# A Minibinder Against a VRR-NUC Domain-Containing Protein

The target is a VRR-NUC domain-containing protein from Deinococcus.

Target sequence: MDLTEAETEAQISDILIRHGWYPVKTDAALVIRGRGRVPRSHIPQGFPDMTYLLALSGTPLCLAALVETKTVTGKLSDAQTAKHAELRDLYGIRTHVLREPAQALALVGEGRRVVGLLRDRQQGRGP

Starting binder sequence: MEDIVFAHFTKDEELLKEAKEMAKEFRKKNSPKYKVRSLEVKDSDGNTIFFFSVKPKTKKELQ

Predicted structure:
């Protein structure tokens, strides 16, 4: 049987946590407030459900991976599709749609690459 | 430099200010060849995530 979305997300998080990434839940939530519905936070509708952060030693920055988890057959909602396009086109922020836990290993590899690039510059081996 | 998305995650306004200054310095130093854009969101716990992306400019953008 295929994993549920929640099971897939949990296994992706487990893989990333084991490789040093910190998970932040960045999904939008709506709550009743006063006379209308408002987001629980300032996270925009359609924003990827999870943002995984890898600390970059020697800086106050992290590498970020914005991840929407879907089942094997799951589809992005219209809001998700639009927000992912906005993040990409207006802000240069790539999103990732992951459907299998093993796909998290690509993010692990990217993290190691970026960390290596920064380490090389700090040691003066890069240009 | 390839497409990279950096982030800073904090409730501390001074650390957030430091991250924003780093992004400005990075843009200033690299703006001839790279496009740097930013986005700020807040989670339900009051933390700020400040994203900034770095992407090589296209040939058109360099003209």
């Amino acid at each position: 049987m295929d994993l549920t979305e929640a099971e897939t997300e949990a296994q992706i998080s487990d893989i990333l946590i084991r490789h040093g990434w910190y998970p932040v839940k960045t999904d939008a939530a709506l709550v009743i407030r006063g006379r209308g519905r408002v987001p629980r936070s300032h996270i925009p509708q359609g924003f990827p459900d999870m943002t995984y952060l890898l600390a970059l030693s020697g800086t106050p920055l992290c590498l970020a991976a914005l991840v929407e988890t879907k089942t094997v057959t799951g589809k992005l909602s219209d809001a998700q599709t639009a927000k992912h396009a906005e993040l990409r086109d207006l802000y240069g922020i790539r999103t990732h749609v992951l459907r299998e836990p093993a796909q998290a290993l690509a993010l692990v590899g990217e993290g190691r690459r970026v960390v290596g690039l920064l380490r090389d510059r700090q040691q003066g081996r890069g240009p | 430099m390839e497409d990279i998305v950096f982030a800073h995650f904090t409730k501390d306004e001074e650390l957030l200010k430091e991250a924003k200054e780093m992004a400005k310095e990075f843009r200033k130093k690299n703006s001839p060849k790279y496009k740097v854009r930013s986005l700020e969101v807040k989670d339900s716990d009051g933390n700020t995530i400040f994203f900034f992306s770095v992407k090589p400019k296209t040939k058109k953008e360099l003209q």

Everything said here about structure and binding comes from computational prediction, not from measurement.

## 1. F9D

The first mutation, F9D, fell on the binder's first strand. There Phe9 packed against Tyr22, Val24 and Leu53 of the target, a largely nonpolar patch. Were the binder to take on F9D, the predicted result would be a large loss of binding. The starting design therefore stayed the current lead. The model found no reliable placement for the mutant, so no new contacts could be read. A likely reason is that a small, charged aspartate cannot replace an aromatic ring among nonpolar neighbors.

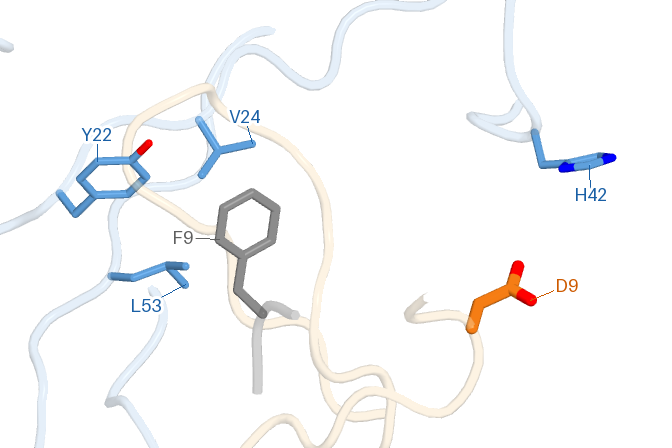
Close-up of F9D laid onto the earlier design's pose, with the old side chain in gray, the new one in orange and target residues Tyr22, Val24, His42 and Leu53 in blue. Each close-up shows one of several predicted models, with close polar atoms joined by dashes; the discussion ignores those that don't recur across predictions.

## 2. V41W

Val41, on the binder's second strand, packed against Phe47 of the target. The round replaced it with tryptophan, V41W. Against the target, V41W was predicted to make for a worse binder, and it was not kept. Trp41 still met Phe47 and added contacts with the target's Thr26 and Ile43, but elsewhere the binder's Phe6 lost its packing on target Leu61. The tryptophan was perhaps too bulky here, so that its own extra contacts came at a cost to its surroundings.

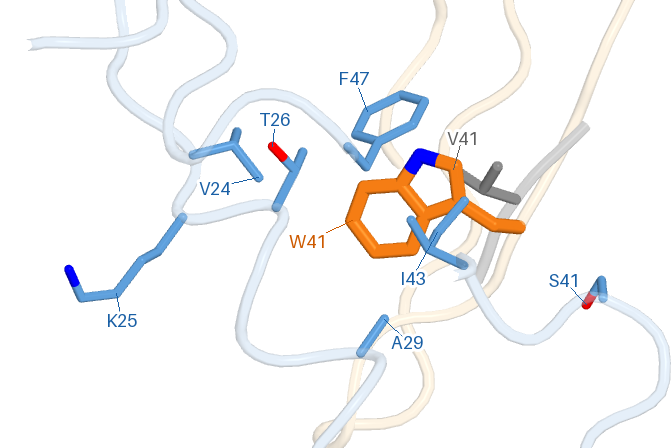
Close-up of V41W with target residues Val24, Lys25, Thr26, Ala29, Ser41, Ile43 and Phe47.

## 3. R37T

Arg37, also on the second strand, hydrogen-bonded through its side chain to the backbone of the target's Asp89 and packed against Leu90 and Tyr91. The mutation was R37T. By the model's reckoning, R37T probably impairs binding, and severely. The current lead was unchanged. With no dependable pose for the mutant, its contacts remained unknown. Threonine is polar but much shorter than arginine, so it may not have reached the same partners.

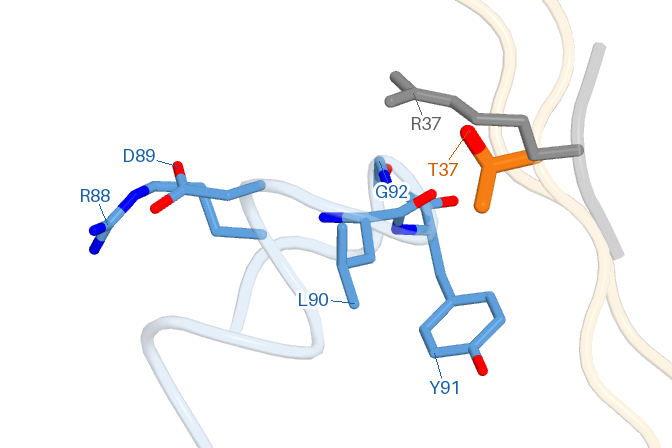
Close-up of R37T laid onto the earlier design's pose, with target residues Arg88, Asp89, Leu90, Tyr91 and Gly92.

## 4. A7Y

Ala7 sat in the middle of the first strand, where its backbone was hydrogen-bonded to the backbone of the target's Cys62. The mutation A7Y left the backbone chemistry alone but greatly enlarged the side chain. For binding to the target, A7Y was predicted to be strongly detrimental, and it was dropped. The model could not place this mutant with confidence either. The likely problem was size: a tyrosine may not fit where the strand lies close to the target.

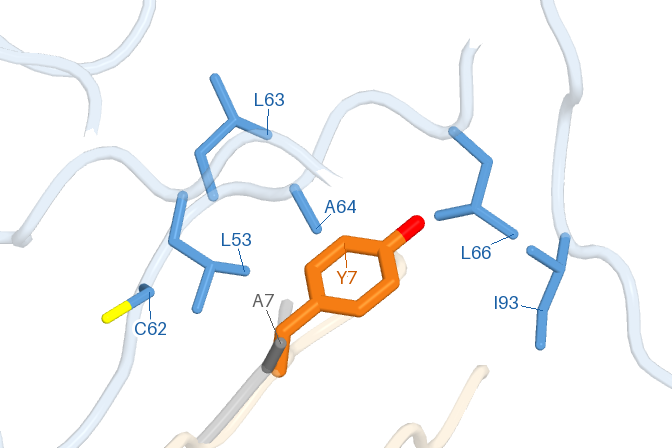
Close-up of A7Y with target residues Leu53, Cys62, Leu63, Ala64, Leu66 and Ile93.

## 5. S44T

Ser44 lay in a loop after the second strand and had no lasting contact with the target. The round tried S44T, which adds one methyl group. Were the binder to take on S44T, the predicted result would be essentially no change in binding, so the current lead stood. Thr44 packed on the target's Arg40 and Ser41, and the binder's Ile49 gained packing on target Val24 and Thr51. Why these added contacts brought no predicted benefit is not clear from the structure.

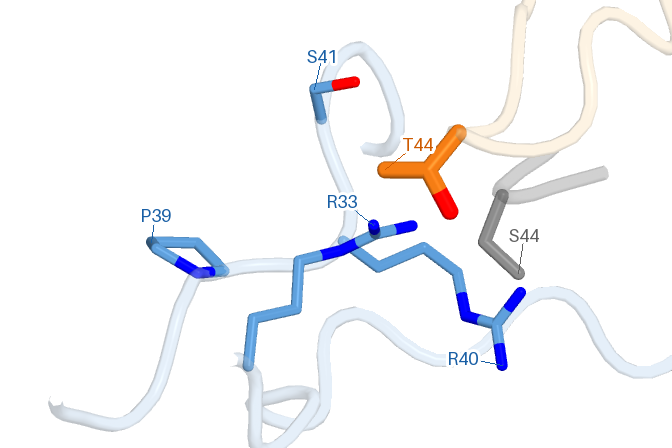
Close-up of S44T with target residues Arg33, Pro39, Arg40 and Ser41.

## 6. R37K + K42E + S53R

Three mutations came together. Arg37 made the contacts described in round 3. Lys42, on the second strand, packed on the target's His42. Ser53, on the third strand, hydrogen-bonded through its side chain to the backbone of target Tyr91 and packed on Gly92. Against the target, R37K + K42E + S53R was predicted to make for a far worse binder, and none of the three was kept. No trustworthy pose emerged. One possible contributor was the bulk of arginine at position 53, but the round could not separate the three.

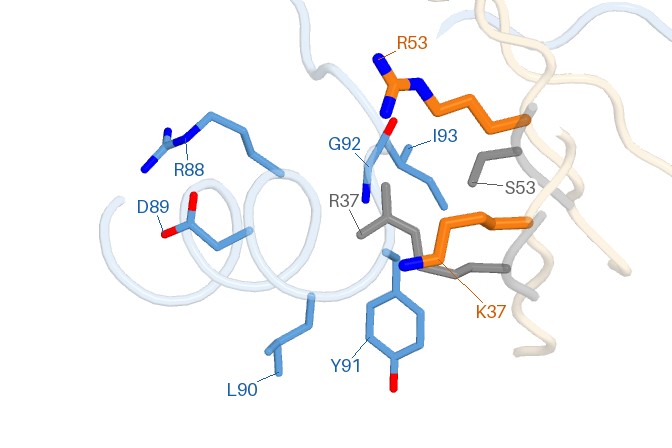
Close-up of R37K and S53R with target residues Arg88, Asp89, Leu90, Tyr91, Gly92 and Ile93.

## 7. D43M

Asp43, near the end of the second strand, came only marginally close to the target's Val24 and Ile43. The mutation D43M exchanged its charge for a longer, nonpolar side chain. According to the prediction, D43M probably improves binding. It was carried forward, making the starting design plus D43M the current lead. Met43 packed on target Val24 and Ala29. A nonpolar side chain probably suits these nonpolar neighbors better than a charged one.

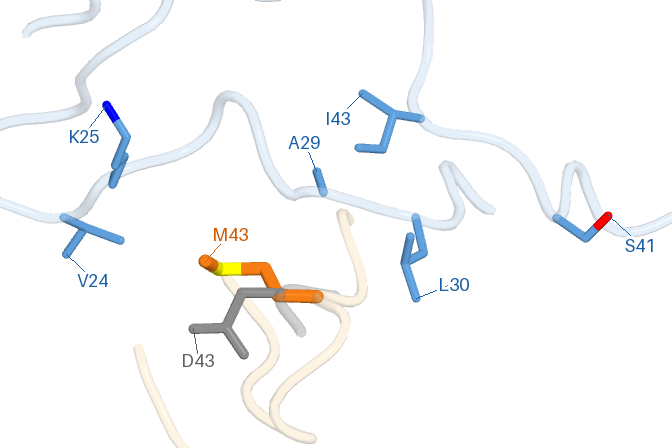
Close-up of D43M with target residues Val24, Lys25, Ala29, Leu30, Ser41 and Ile43.

## 8. S44A

The loop position 44 was tried again, now beside Met43. Ser44 made only a faint approach to the target's Leu30, and S44A removed its hydroxyl. For binding to the target, S44A was predicted to be about neutral, and the current lead stayed as it was. Ala44 packed on Leu30 and formed a backbone-to-backbone hydrogen bond with target Ala28. As with S44T, new local contacts did not translate into a predicted gain, and the contacts do not say why.

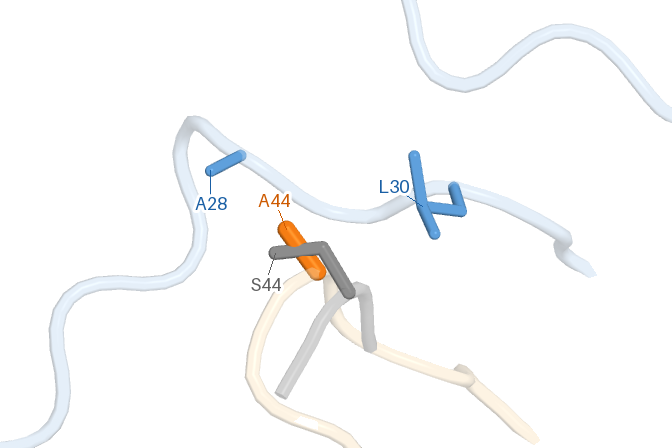
Close-up of S44A with target residues Ala28 and Leu30.

## 9. F6K + F9Y + E40S

This round changed three binder positions. Phe6, on the first strand, packed on the target's Leu56. Phe9 packed on Tyr22, Val24 and Leu53. Glu40, on the second strand, shared a backbone-to-backbone hydrogen bond with target Arg33. Were the binder to take on F6K + F9Y + E40S, the predicted result would be a large loss of binding, and all three were set aside.

Lys6 touched target Leu56 and Leu61, and Tyr9 kept all of Phe9's contacts, but Ser40 had no steady contact. The whole pose shifted: the binder's Met22 lost Pro60 and Leu61, and its Phe52 lost Leu61. Placing a charged lysine among leucines may have contributed, though the mutations were not tested apart.

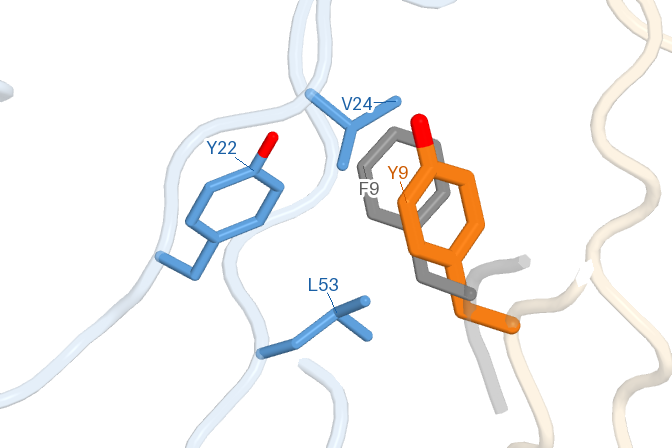
Close-up of F9Y with target residues Tyr22, Val24 and Leu53.

## 10. H8N + K33L + V36I

His8, on the first strand, hydrogen-bonded through its side chain to the backbone of the target's Pro60 and packed on that residue. Lys33, on the helix, and Val36, on the second strand, had no steady target contact. Against the target, H8N + K33L + V36I was predicted to make for a better binder. All three joined D43M in the current lead.

Asn8 kept the hydrogen bond to Pro60 but not the packing, while Leu33 and Ile36 still did not touch the target. Elsewhere, the binder's Phe6 gained packing on target Leu63, Glu18 on Pro60 and Met22 on Thr59. The contacts do not show which mutation was responsible.

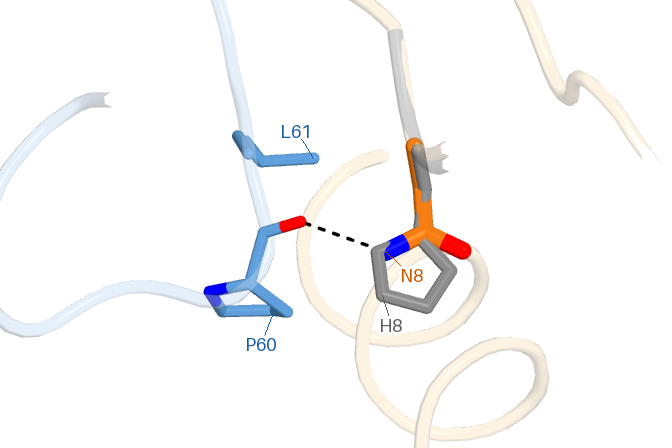
Close-up of H8N with target residues Pro60 and Leu61.

## 11. E2D + F6E + R37K

Glu2, in the loop at the binder's start, formed a salt bridge with the target's Arg113 but also lay near the like-charged Glu110. Phe6 now packed on Leu56, Leu63 and Leu118, and Arg37 held the backbone of Asp89 and packed on Tyr91. The model's verdict was that E2D + F6E + R37K probably impairs binding, by a wide margin. The current lead was kept. The mutant had no pose worth reading. A negative charge at position 6, facing three leucines, is a plausible cause, but the round did not isolate it.

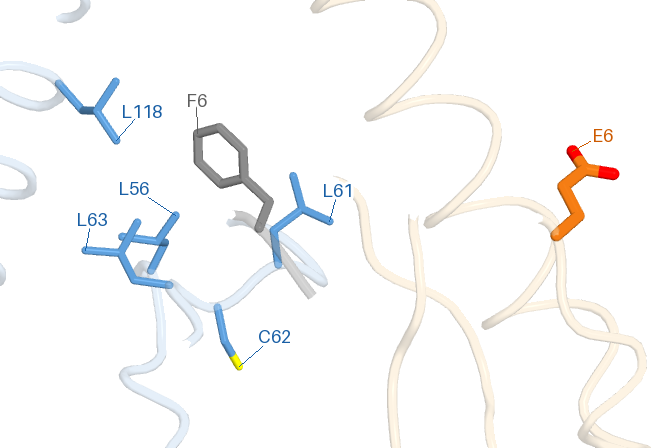
Close-up of F6E laid onto the earlier design's pose, with target residues Leu56, Leu61, Cys62, Leu63 and Leu118.

## 12. M1G + V41L + K42G

Met1 and Lys42 had no steady contact with the target, while Val41 packed on Phe47. For binding to the target, M1G + V41L + K42G was predicted to be roughly neutral, so the current lead did not change. Leu41 still packed on Phe47, and Gly42 passed loosely by the target's stretch from Ala29 to Arg33. The binder's Phe6 lost its packing on target Leu63. Leucine, nonpolar like valine, probably served position 41 in much the same way.

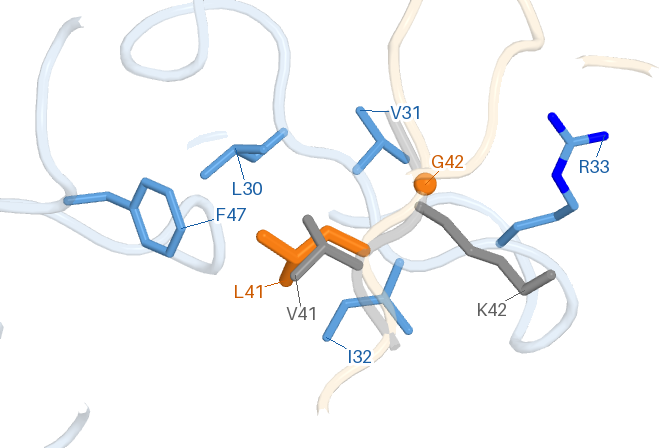
Close-up of V41L and K42G with target residues Leu30, Val31, Ile32, Arg33 and Phe47.

## 13. M22Y

Met22, on the binder's helix, packed on Thr59, Pro60 and Leu61 of the target. The mutation was M22Y. Were the binder to take on M22Y, the predicted result would be little or no change in binding, and methionine was retained in the current lead. Tyr22 of the binder packed on the same three target residues. Elsewhere, the binder's Val5 lost packing on target Ala64, and Phe6 lost Leu63 and Leu118. A large, mostly nonpolar side chain of either kind seemed able to cover this patch.

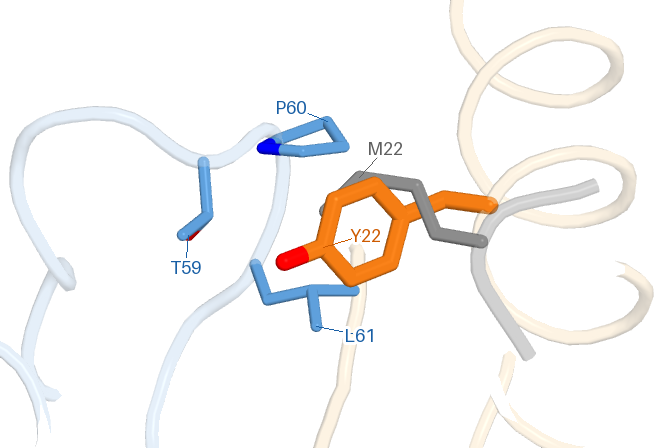
Close-up of M22Y with target residues Thr59, Pro60 and Leu61.

## 14. D3S + V41L + K42G

V41L and K42G returned, this time with D3S. Asp3, in the opening loop, had no steady contact, nor did Lys42, and Val41 packed on the target's Phe47. Against the target, D3S + V41L + K42G was predicted to make for a binder about as good as the current lead, which remained in place.

Ser3 gained a side-chain hydrogen bond to the backbone of target Gly92, and its own backbone hydrogen-bonded to Arg94. Glu2 also packed on Arg94. Leu41 kept Phe47, Gly42 only skirted Val31, and Phe6 lost Leu63. That loss may have offset the gains, but the contacts do not settle it.

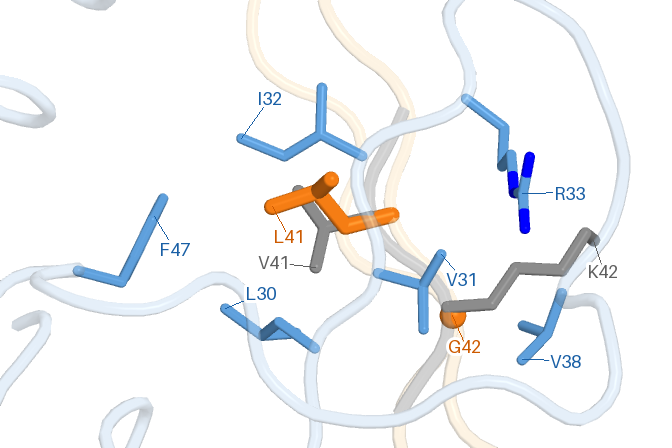
Close-up of V41L and K42G with target residues Leu30, Val31, Ile32, Arg33, Val38 and Phe47.

## 15. R37Q

Arg37 was changed alone once more, to glutamine. In the current lead it hydrogen-bonded to the backbone of the target's Asp89 and packed on Tyr91. In the prediction, R37Q probably makes almost no difference to binding, and arginine stayed. Gln37 packed on Tyr91 too, and its side chain hydrogen-bonded to the backbone of Leu90 and Gly92 instead. A long, polar side chain may therefore be enough here, even without a positive charge.

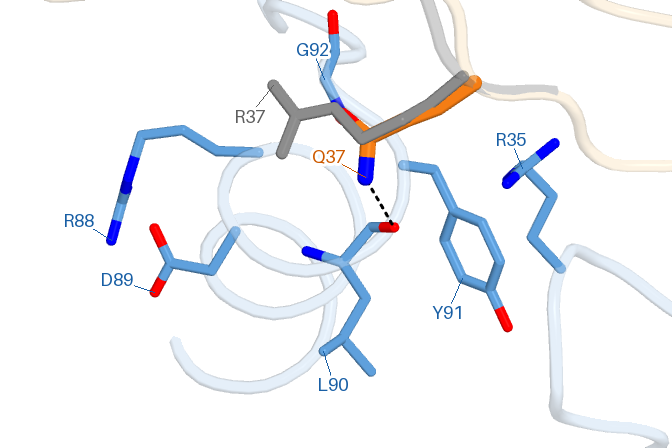
Close-up of R37Q with target residues Arg35, Arg88, Asp89, Leu90, Tyr91 and Gly92.

## 16. N8T

Asn8, brought in by round 10, hydrogen-bonded through its side chain to the backbone of the target's Pro60. The mutation was N8T. For binding to the target, N8T was predicted to be close to neutral, so asparagine remained. Thr8 made the same hydrogen bond to Pro60. Both side chains are small and polar, which probably explains why one could stand in for the other.

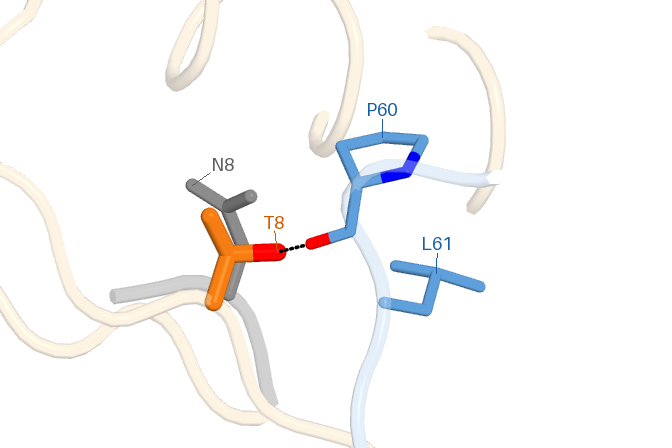
Close-up of N8T with target residues Pro60 and Leu61.

## 17. V5W + S38W + M43D

Val5, on the first strand, shared a backbone-to-backbone hydrogen bond with the target's Ala64 and packed on Ala64 and Ile93. Ser38 hardly met Tyr91, and Met43 now packed on Thr26. M43D would undo the mutation from round 7. Were the binder to take on V5W + S38W + M43D, the predicted result would be a large loss of binding, and the current lead was kept.

Trp5 retained the backbone bond and packed on target Leu63, Ile93 and Arg94. Trp38 gained nothing firm, and Asp43 only brushed Ser41. The binder's Phe6 lost Leu63 and Met22 lost Thr59, although Arg37 gained Leu90 and Val41 gained Ile43. The return of a charge at position 43 may have contributed, but its share is unknown.

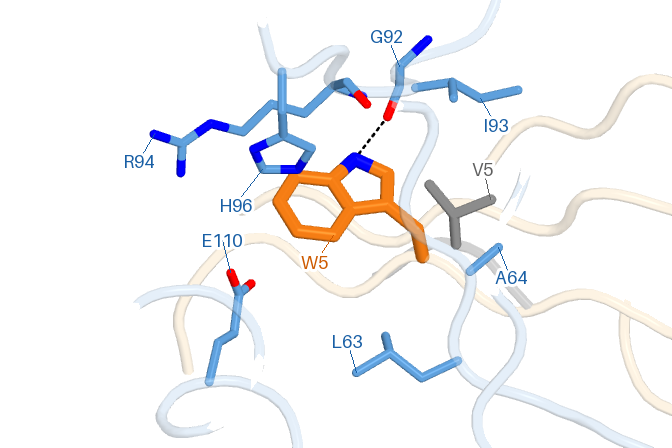
Close-up of V5W with target residues Leu63, Ala64, Gly92, Ile93, Arg94, His96 and Glu110.

## 18. E2D

E2D was next tried alone. Glu2 paired with the target's Arg113 while lying near Glu110. Against the target, E2D was predicted to make for a practically unchanged binder, and glutamate stayed in the current lead. Asp2 kept the salt bridge with Arg113. The two side chains carry the same charge and differ only in length, which probably accounts for the similar result.

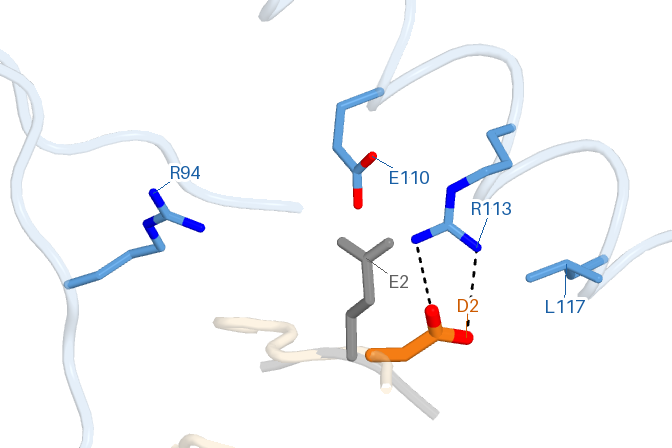
Close-up of E2D with target residues Arg94, Glu110, Arg113 and Leu117.

## 19. S38D + M43F + F52Y

Ser38 made slight contact with the target's Tyr91, Met43 packed on Thr26, and Phe52, on the third strand, packed on Leu61. On the model's evidence, S38D + M43F + F52Y probably impairs binding, and none of the three was adopted.

Asp38 packed on target Arg35 and formed a backbone-to-backbone hydrogen bond with it. Phe43 packed on Thr26 and Ala29. The binder's Leu39 gained Ile32 and Arg33, and Val41 gained Ile32. Tyr52, however, lost steady contact with the target, and Phe6 lost Leu63. Adding a polar hydroxyl at position 52, which had faced a leucine, may have hurt, but the three mutations were not separated.

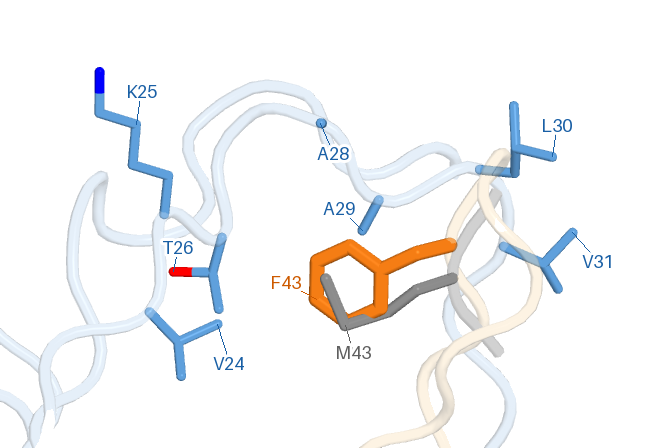
Close-up of M43F with target residues Val24, Lys25, Thr26, Ala28, Ala29, Leu30 and Val31.

## The final design

The best design overall was the lead from round 10: the starting binder with H8N + K33L + V36I + D43M. It was predicted to bind far better than the start, with a confidently modelled interface.

Final binder sequence: MEDIVFANFTKDEELLKEAKEMAKEFRKKNSPLYKIRSLEVKMSDGNTIFFFSVKPKTKKELQ

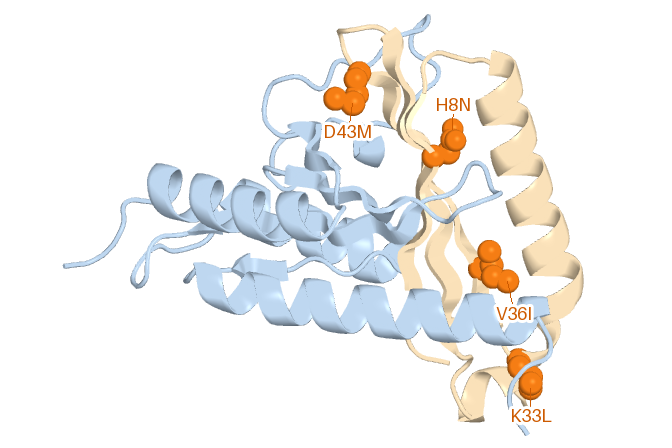
The whole final complex, with the target in pale blue, the binder in pale orange and the side chains that differ from the start as orange spheres.

## What this target wants from a binder

The predictions favor a nonpolar core on the binder's first and third strands. Phe6 faces target leucines, Phe9 covers Tyr22, Val24 and Leu53, and Phe51 and Phe52 add further nonpolar packing. Aspartate at position 9 was strongly disfavored by itself. Charged residues at position 6 appeared only in groups that fared badly, so the case against them is suggestive.

Position 7 favors a small residue, since tyrosine there was predicted to be very harmful. Position 8 accepts a small polar side chain that can hydrogen-bond to the backbone of target Pro60. Position 22 suits a large side chain, either methionine or tyrosine, over Thr59, Pro60 and Leu61.

Position 37 favors a long polar side chain that reaches the backbone around target Asp89 to Gly92. Arginine and glutamine were predicted to be equivalent and threonine much worse, while lysine was seen only in poorly ranked groups. At position 2, either acidic residue can pair with target Arg113.

Position 41 favors a modest nonpolar residue against target Phe47: valine is suitable, leucine was tolerated in two groups, and tryptophan was disfavored. Position 43 favors methionine over aspartate, while phenylalanine there remains unresolved. At position 44, small changes hardly mattered.

What to avoid, then, is charge within the nonpolar core, bulk where the strands lie close to the target, and the assumption that more contacts mean better binding. Several mutations gained contacts without any predicted benefit.